# Mutating a nanobody against a MarR family regulator

The target is a MarR family transcriptional regulator from Actinomycetes. The site is mostly helical, with aromatic and aliphatic side chains lying among acidic and polar ones, and the binder is a 117-residue nanobody. All structures and binding outcomes here come from computation, not experiment.

Target sequence: MEEPMAEDVAAQRERLMEGLRIYGGHYTELSRRFAAWLGLHSTDATALLEIAAAEERGAPLSPARLSERISLSSGATTALLNRLEAGGHIARSREHTDRRVVTLRGGAHIQERADEFFGPLAVRLDVATASYPPELLERFESFVADLNATMDAHLGDLAREEAAGTADGV

Starting nanobody: QVQLAESGGGLVQPGGSLRLSCSASGGNITFNRMGWYRQAPGKQRELVASISQVMDVFTNYADSVKGRFTISRDNVEKRVYLEMNNLKPEDTAVYYCNAKYGDEEYWGQGTQVTVSS

In silico complex, binder last:
């Protein structure tokens, strides 16, 4: 079997990276569409998604941490959280004995709304990927994990460079 | 045929911890939601925690378990876990695994959790 792999591997990697970039664009557009379906503006939707992701990881965000992640002032963040809470999309909680500790969680119905909006897509994606062999999917998992780890490391380097430049004024 | 099987139930003292696991087999499908419901004697079945993942991960918890219970999902192994900490006598119930695929819902047979001295 002739292996076009050597030349085509570089080209194949470029096509895979383009596909991932396009997928990222679709992800962003679907997130915007979900937010619009909920009646939220893009910043409010971004905040909701950050809150939900942090809760899933077992490390719910504080308002201060959210403010940092979405690059809003504390006042703007408070206004945003008031809107999201009034709409039932999030809840504030004081789970800690220190009453100043506030954590953010998804609202009671946000999961049902997400299931309603994304459920049909979930089925379509499942059908589209059902024919792939498990060992091939495992390789794709490893590939994506390597990319994410590399990007995380690079982001960590950038953060350290910013802190070093800021901290000593050199 | 999709089947759900729970494990990890048992007897525990108040303040203790348990980890429930639910595995799914059959159907060759990826569920868009998995979760846990419970039913105490003489009470209606109630949601404890659920997790869904299509574009983003969303979780839902009953108010009575927030901060004490954590749901997580392993899509590769088709499993869902419920970490239960600081258990209380009112957590005593049969715990059922639940999964959803489109409009189809699937249920396990349940595992008993008993919290008493």
């Amino acid at each position: 079997m002739e292996e076009p792999m050597a030349e085509d591997v570089a080209a194949q990697r470029e096509r895979l990276m383009e596909g991932l970039r396009i997928y990222g664009g679709h992800y962003t557009e679907l997130s915007r569409r979900f937010a619009a379906w909920l009646g939220l503006h893009s910043t409010d939707a971004t905040a909701l998604l950050e809150i939900a992701a942090a809760e899933e990881r077992g490390a719910p965000l504080s308002p201060a941490r959210l403010s940092e992640r979405i690059s809003l002032s504390s006042g703007a963040t408070t206004a945003l959280l008031n809107r999201l809470e009034a709409g039932g999309h999030i809840a504030r909680s004081r789970e800690h004995t220190d009453r100043r500790v506030v954590t953010l969680r998804g609202g009671a119905h946000i999961q049902e709304r997400a299931d309603e909006f994304f459920g049909p897509l979930a089925v379509r994606l499942d059908v589209a990927t059902a024919s792939y062999p498990p060992e091939l999917l495992e390789r794709f998992e490893s590939f994506v994990a390597d990319l994410n780890a590399t990007m995380d490391a690079h982001l960590g380097d950038l953060a350290r460079e910013e802190a070093a430049g800021t901290a000593d004024g050199v | 045929q999709v089947q759900l099987a729970e494990s990890g139930g048992g007897l525990v003292q108040p303040g203790g911890s348990l980890r429930l696991s639910c595995s799914a087999s059959g159907g060759n499908i990826t569920f868009n939601r998995m979760g846990w419901y419970r039913q105490a004697p003489g009470k209606q079945r109630e949601l404890v925690a659920s997790i869904s993942q299509v574009m983003d991960v969303f979780t839902n918890y009953a108010d009575s378990v927030k901060g004490r219970f954590t749901i997580s999902r392993d899509n590769v192994e088709k499993r869902v876990y419920l970490e239960m900490n600081n258990l209380k006598p009112e957590d005593t119930a049969v715990y059922y695994c639940n999964a959803k695929y489109g409009d189809e819902e699937y249920w396990g047979q349940g595992t008993q959790v008993t919290v008493s001295s």

Numbering is sequential along each chain, not an antibody scheme. Every mutation is on the nanobody and is compared with the working design, meaning the best so far.

Initially, the nanobody's CDR2 covers the target's Tyr27, Leu30, Gln111, Phe118 and Leu121. CDR1 reaches the target's Asp115 and Asp126, while CDR3 meets Val123 and Asp126.

## Ile29→Leu and Val57→Leu

Relative to the starting design, this pair weakens the predicted association. Ile29 in CDR1 only grazes the target's Asp126, and Val57 in CDR2 rests against its Glu56. The mutant has no reliable pose, so contacts cannot explain why such conservative changes hurt.

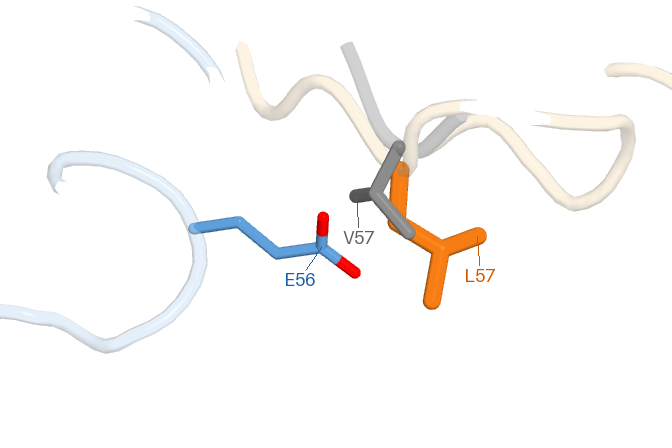
Val57→Leu beside the target's Glu56, with the old side chain gray, the new one orange and target residues blue. The close-ups each come from a single predicted structure, whose polar contacts are dashed; the description keeps to bonds found in a majority of the models.

## Thr59→Ile and Tyr101→His

Once these mutations are made, the modelled interaction is greatly strengthened. In CDR2, Thr59 hardly reaches the target's Glu55, whereas the larger, greasier Ile packs against it. In CDR3, His101 keeps the tyrosine's packing on the target's Val123 and Asp126 but loses its hydrogen bond to Asp126.

Elsewhere, the nanobody's Asn32 gains contact with the target's Ala122, Phe58 reaches Phe34, and the Met55 backbone hydrogen-bonds to Tyr27. The loops may simply seat better, though neither mutation can be credited alone. This becomes the working design.

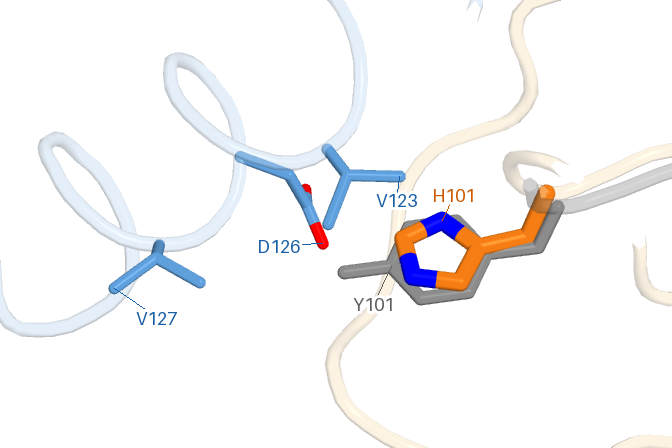
Tyr101→His with the target's Val123, Asp126 and Val127.

## Ile29→Gln and Ser52→Lys

This mutant is predicted to be strongly affinity-lowering. Ile29 is peripheral, but Ser52 in CDR2 hydrogen-bonds to the target's Gln111 and Asp115. Lysine's charge would suit the aspartate, yet it may be too long for the space. No dependable pose emerges to check that.

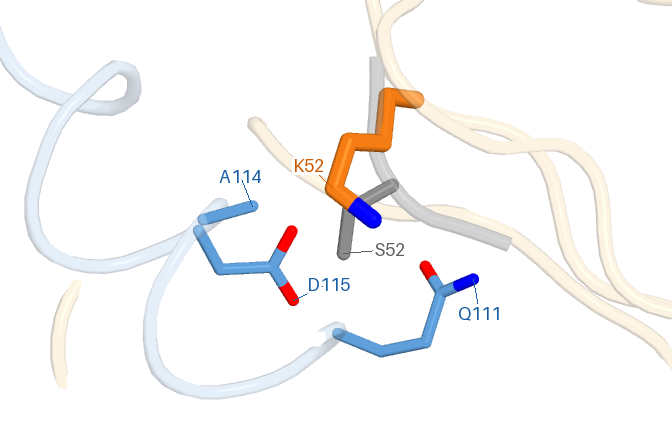
Ser52→Lys near the target's Gln111, Ala114 and Asp115.

## Asn32→Thr and Ile51→Ser

Introduced together, these severely impair predicted binding. Thr32 in CDR1 gives up most of the asparagine's contact with the target's Ala122, while position 51 in CDR2 only brushes Gln111 either way. The nanobody also loses Asn28's hydrogen bond to the Ala130 backbone, Thr30's packing on Asp126 and Ser52's bond to Gln111. Ile51 may be supporting the loops from within.

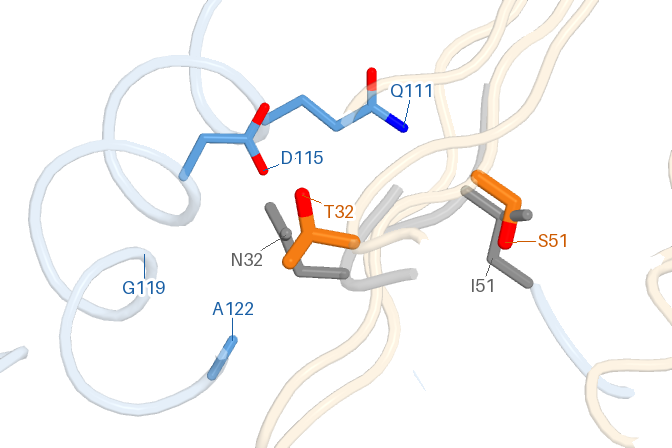
Asn32→Thr and Ile51→Ser with the target's Gln111, Asp115 and Ala122.

## Ser50→Leu and Met55→Ile

Swap in these CDR2 residues and the nanobody is predicted to bind more strongly. Leu50 trades the serine's hydrogen bonding with the target's Gln111 for packing against it, and the nanobody's Phe58 loses its backbone bond to that glutamine. Ile55 keeps the methionine's contacts with the target's Tyr27, Leu30, Phe118 and Leu121 and adds Ser31.

Better nonpolar fit plausibly outweighs the lost hydrogen bonds. Both mutations join the working design.

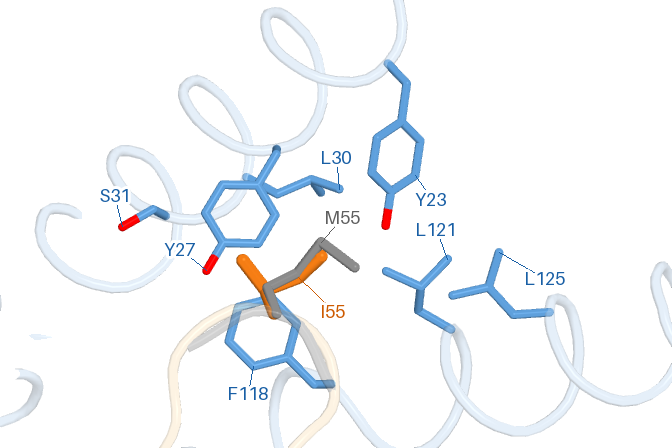
Met55→Ile among the target's Tyr27, Leu30, Ser31, Phe118 and Leu121.

## Leu50→Lys and Val54→Ile

Against the updated working design, this pair sharply weakens the computed association. Lys50 still packs on the target's Gln111, adding a hydrogen bond to it and a salt bridge to Glu112. However, Ile54 in CDR2 loses the valine's contact with the target's Leu121, and the nanobody's Thr30 and Arg33 stop packing on Asp126 and Asp115. New polar contacts do not guarantee a better interface.

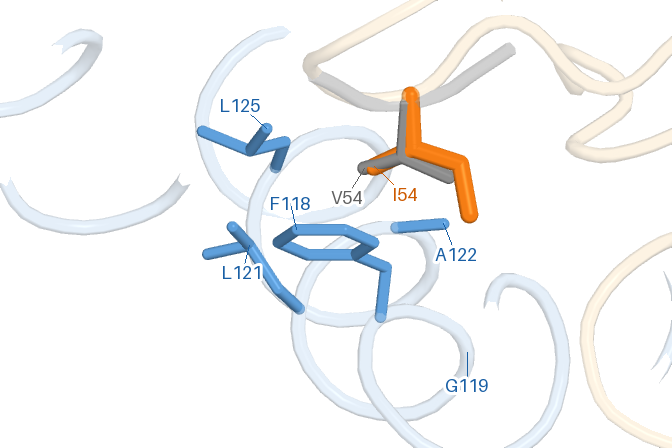
Val54→Ile beside the target's Phe118, Leu121 and Ala122.

## Ile55→Met and Ile59→Thr

With these reversions, the predicted interaction is badly undermined, and no credible pose remains. They remove the isoleucines that sit against the target's Tyr27/Phe118 patch and Glu55. The starting design accommodates Met55 and Thr59, so their effect seems to depend on the surrounding sequence.

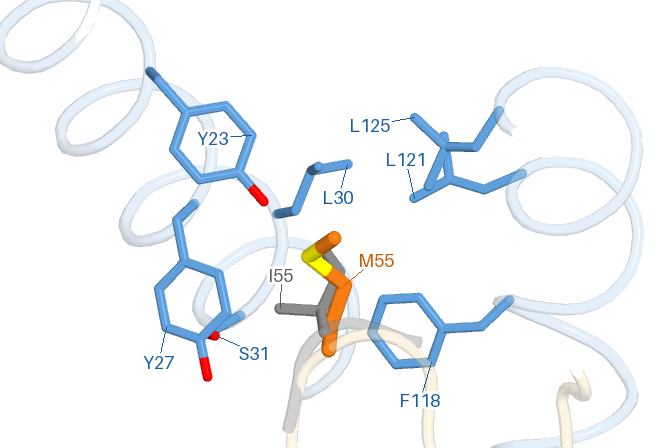
Ile55→Met with the target's Tyr27, Leu30, Phe118 and Leu121.

## Asn32→His and Gly102→Ser

This mutant is computed to lower affinity substantially. His32 keeps contact with the target's Ala122 and adds Asp115, while Ser102 in CDR3, like the glycine, only skims Val123. The nanobody's Arg33 loses its salt bridge to Asp115, perhaps crowded by the histidine. Its Thr30 and framework Asn60 also lose packing on Asp126 and Gln111, respectively.

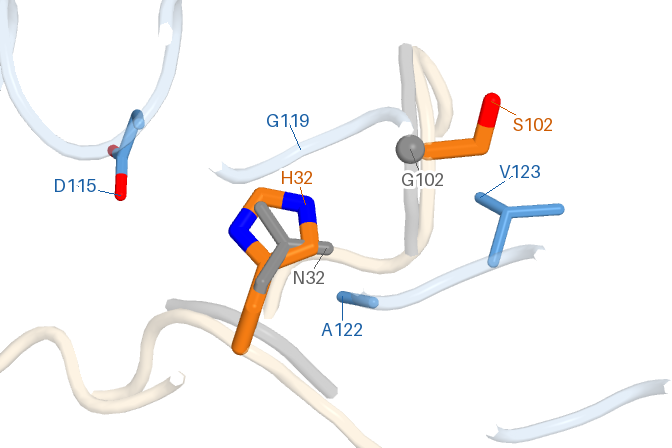
Asn32→His and Gly102→Ser near the target's Asp115, Ala122 and Val123.

## Leu50→Gln and Ile55→Tyr

In this nanobody, these mutations greatly impair modelled binding and leave the pose uncertain. Glutamine replaces a nonpolar contact with the target's Gln111, and tyrosine may be too bulky for the space Ile55 fills among the target's Tyr27, Leu30 and Phe118.

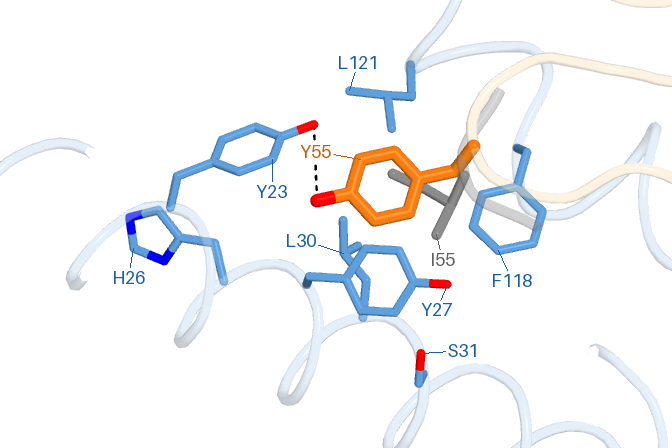
Ile55→Tyr amid the target's Tyr27, Leu30, Phe118 and Leu121.

## Leu50→Met and Gly102→Asn

Put these in and the expected result is a far weaker binder, without a trustworthy pose. Methionine keeps position 50 nonpolar but is more flexible. Gly102 lies close to the target's Gly119 and Val123, and since its serine mutant also fares poorly, there may be little room for a side chain.

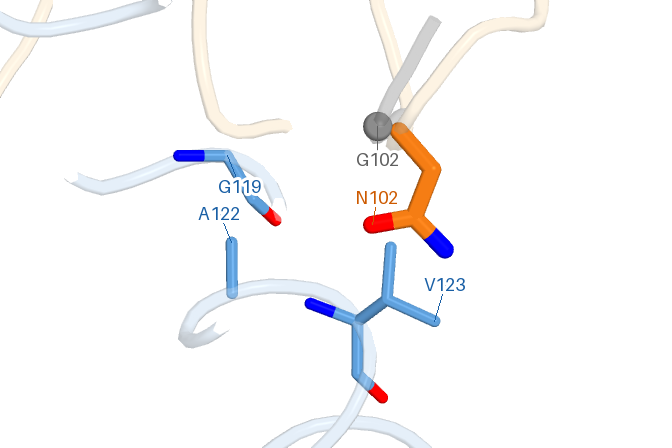
Gly102→Asn, laid onto the earlier design's pose, near the target's Gly119, Ala122 and Val123.

## Leu50→Ile and Val54→Ile

Compared with the working design, this pair weakens the predicted association. Ile50 still packs on the target's Gln111, but Ile54 again misses Leu121, and the nanobody's Arg33 loses its salt bridge to Asp115. The repeated loss at Leu121 suggests valine fits better, although Ile54 is never tested alone.

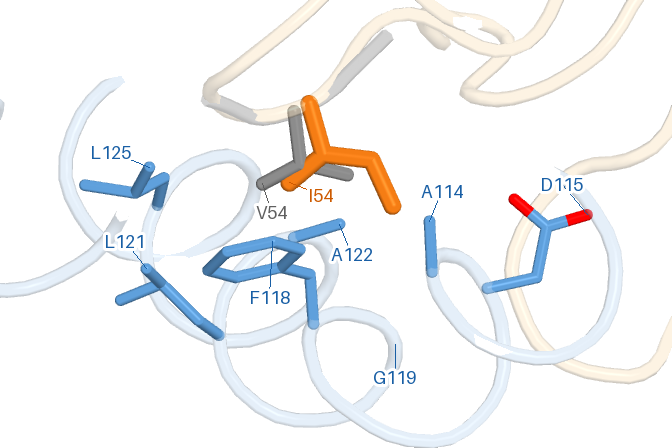
Val54→Ile with the target's Phe118, Leu121 and Ala122.

## Thr30→Glu and Ile59→Leu

After these mutations, the computed interaction is heavily undermined, with no convincing pose. Thr30 in CDR1 hydrogen-bonds to the target's Asp126, so glutamate probably replaces a good partner with a repelling charge. Leu59 also reshapes the side chain lying against the target's Glu55.

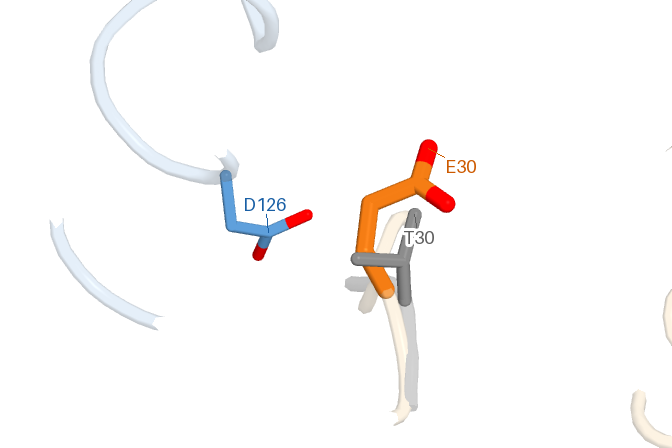
Thr30→Glu, laid onto the earlier design's pose, beside the target's Asp126.

## Asn28→Trp and Ser52→Arg

The prediction marks this mutant as strongly affinity-lowering. Tryptophan adds bulk where CDR1 only skirts the target's Asp126 and Ala130. Arginine, like lysine, may overfill the serine's place beside the target's Gln111 and Asp115. The pose is too uncertain to say more.

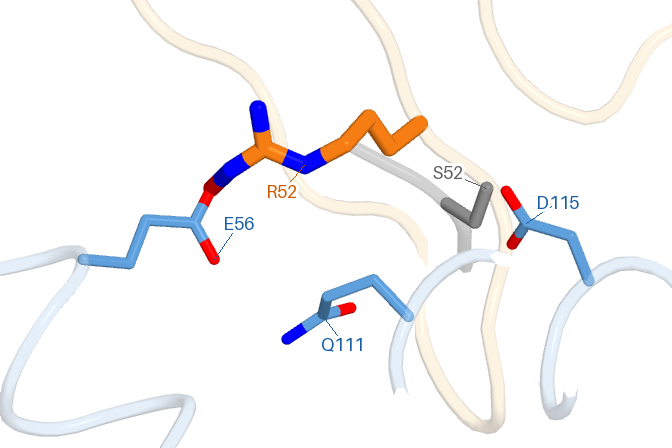
Ser52→Arg near the target's Glu56, Gln111 and Asp115.

## Ser52→Gly and Ile55→Val

Made together, these impair predicted binding. Gly52 loses the serine's hydrogen bonds to the target's Gln111 and Asp115, and the shorter Val55 no longer reaches Ser31 or Leu121. The nanobody's Arg33 and Asn60 gain contacts with Gln111, apparently too little to compensate.

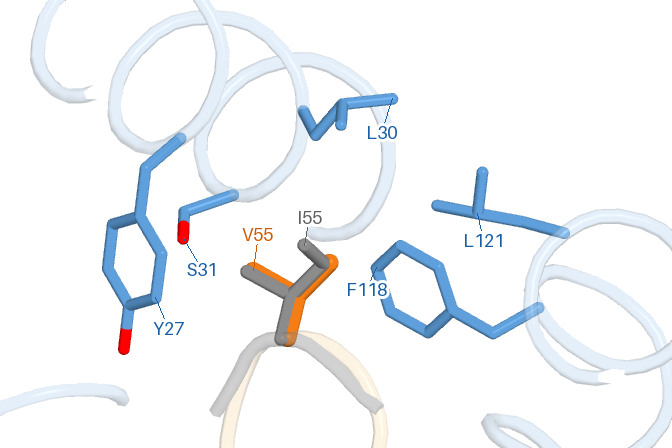
Ile55→Val with the target's Tyr27, Leu30, Ser31, Phe118 and Leu121.

## Arg33→Gln and Phe58→Leu

Swap these in and the nanobody is modelled as a much weaker binder, with no settled pose. Glutamine in CDR1 cannot form the arginine's salt bridge to the target's Asp115. In CDR2, leucine probably underfills the space the phenyl ring occupies among the target's Phe34, Ala52, Ile110 and Ala114.

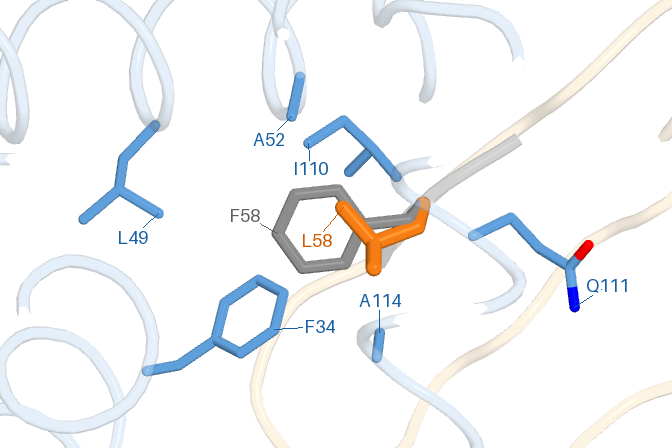
Phe58→Leu, laid onto the earlier design's pose, among the target's Phe34, Ala52, Ile110 and Ala114.

## Ser52→Phe and Asp56→Arg

Relative to the working design, this pair greatly weakens the predicted association, and no reliable pose is found. Phenylalanine brings bulk and no hydroxyl to position 52. Arginine reverses the charge of CDR2's Asp56, which hydrogen-bonds to the target's Ser31 and lies against its Leu49.

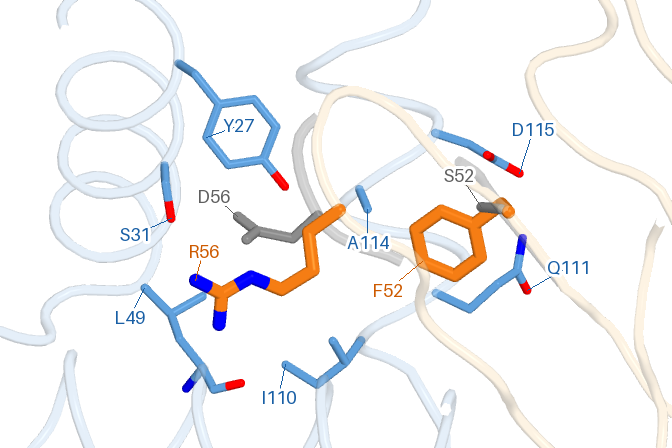
Ser52→Phe and Asp56→Arg, laid onto the earlier design's pose, near the target's Ser31, Leu49, Gln111 and Asp115.

## What this target wants

The best design carries Ser50→Leu, Met55→Ile, Thr59→Ile and Tyr101→His. It has a confidently modelled interface and is predicted to bind far better than the start.

Final nanobody: QVQLAESGGGLVQPGGSLRLSCSASGGNITFNRMGWYRQAPGKQRELVALISQVIDVFINYADSVKGRFTISRDNVEKRVYLEMNNLKPEDTAVYYCNAKHGDEEYWGQGTQVTVSS

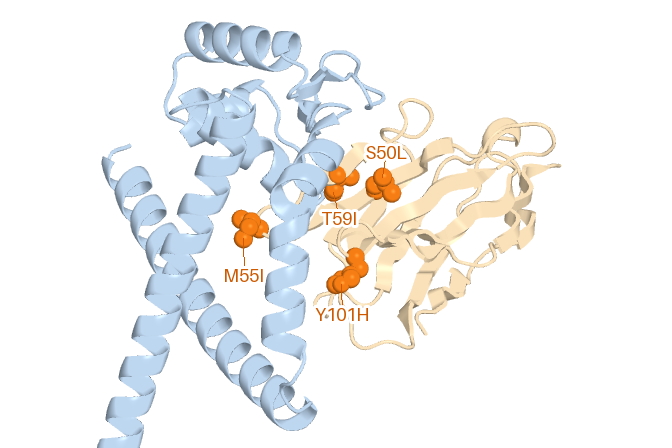
The final complex, with the target pale blue, the nanobody pale orange and side chains that differ from the start as orange spheres.

All mutations come in pairs, so preferences at single positions are inferences. The predictions favor a closely fitted, largely nonpolar CDR2. Val54 and Ile55 cover the target's Phe118 and Leu121, the aromatic Phe58 sits between its Phe34 and Ile110, and Leu50 and Ile59 lie against its Gln111 and Glu55.

Around that core, they favor a small hydroxyl at Ser52 and a positive charge at Arg33 for the target's Asp115, with Thr30 and His101 meeting its Asp126. They also favor keeping the nanobody's Asn32, Asp56 and Gly102.

The predictions argue against bulky residues at position 52, an acid at 30, and side chains much larger or smaller than isoleucine at 55. Even a plausible new salt bridge deserves caution if the existing packing suffers.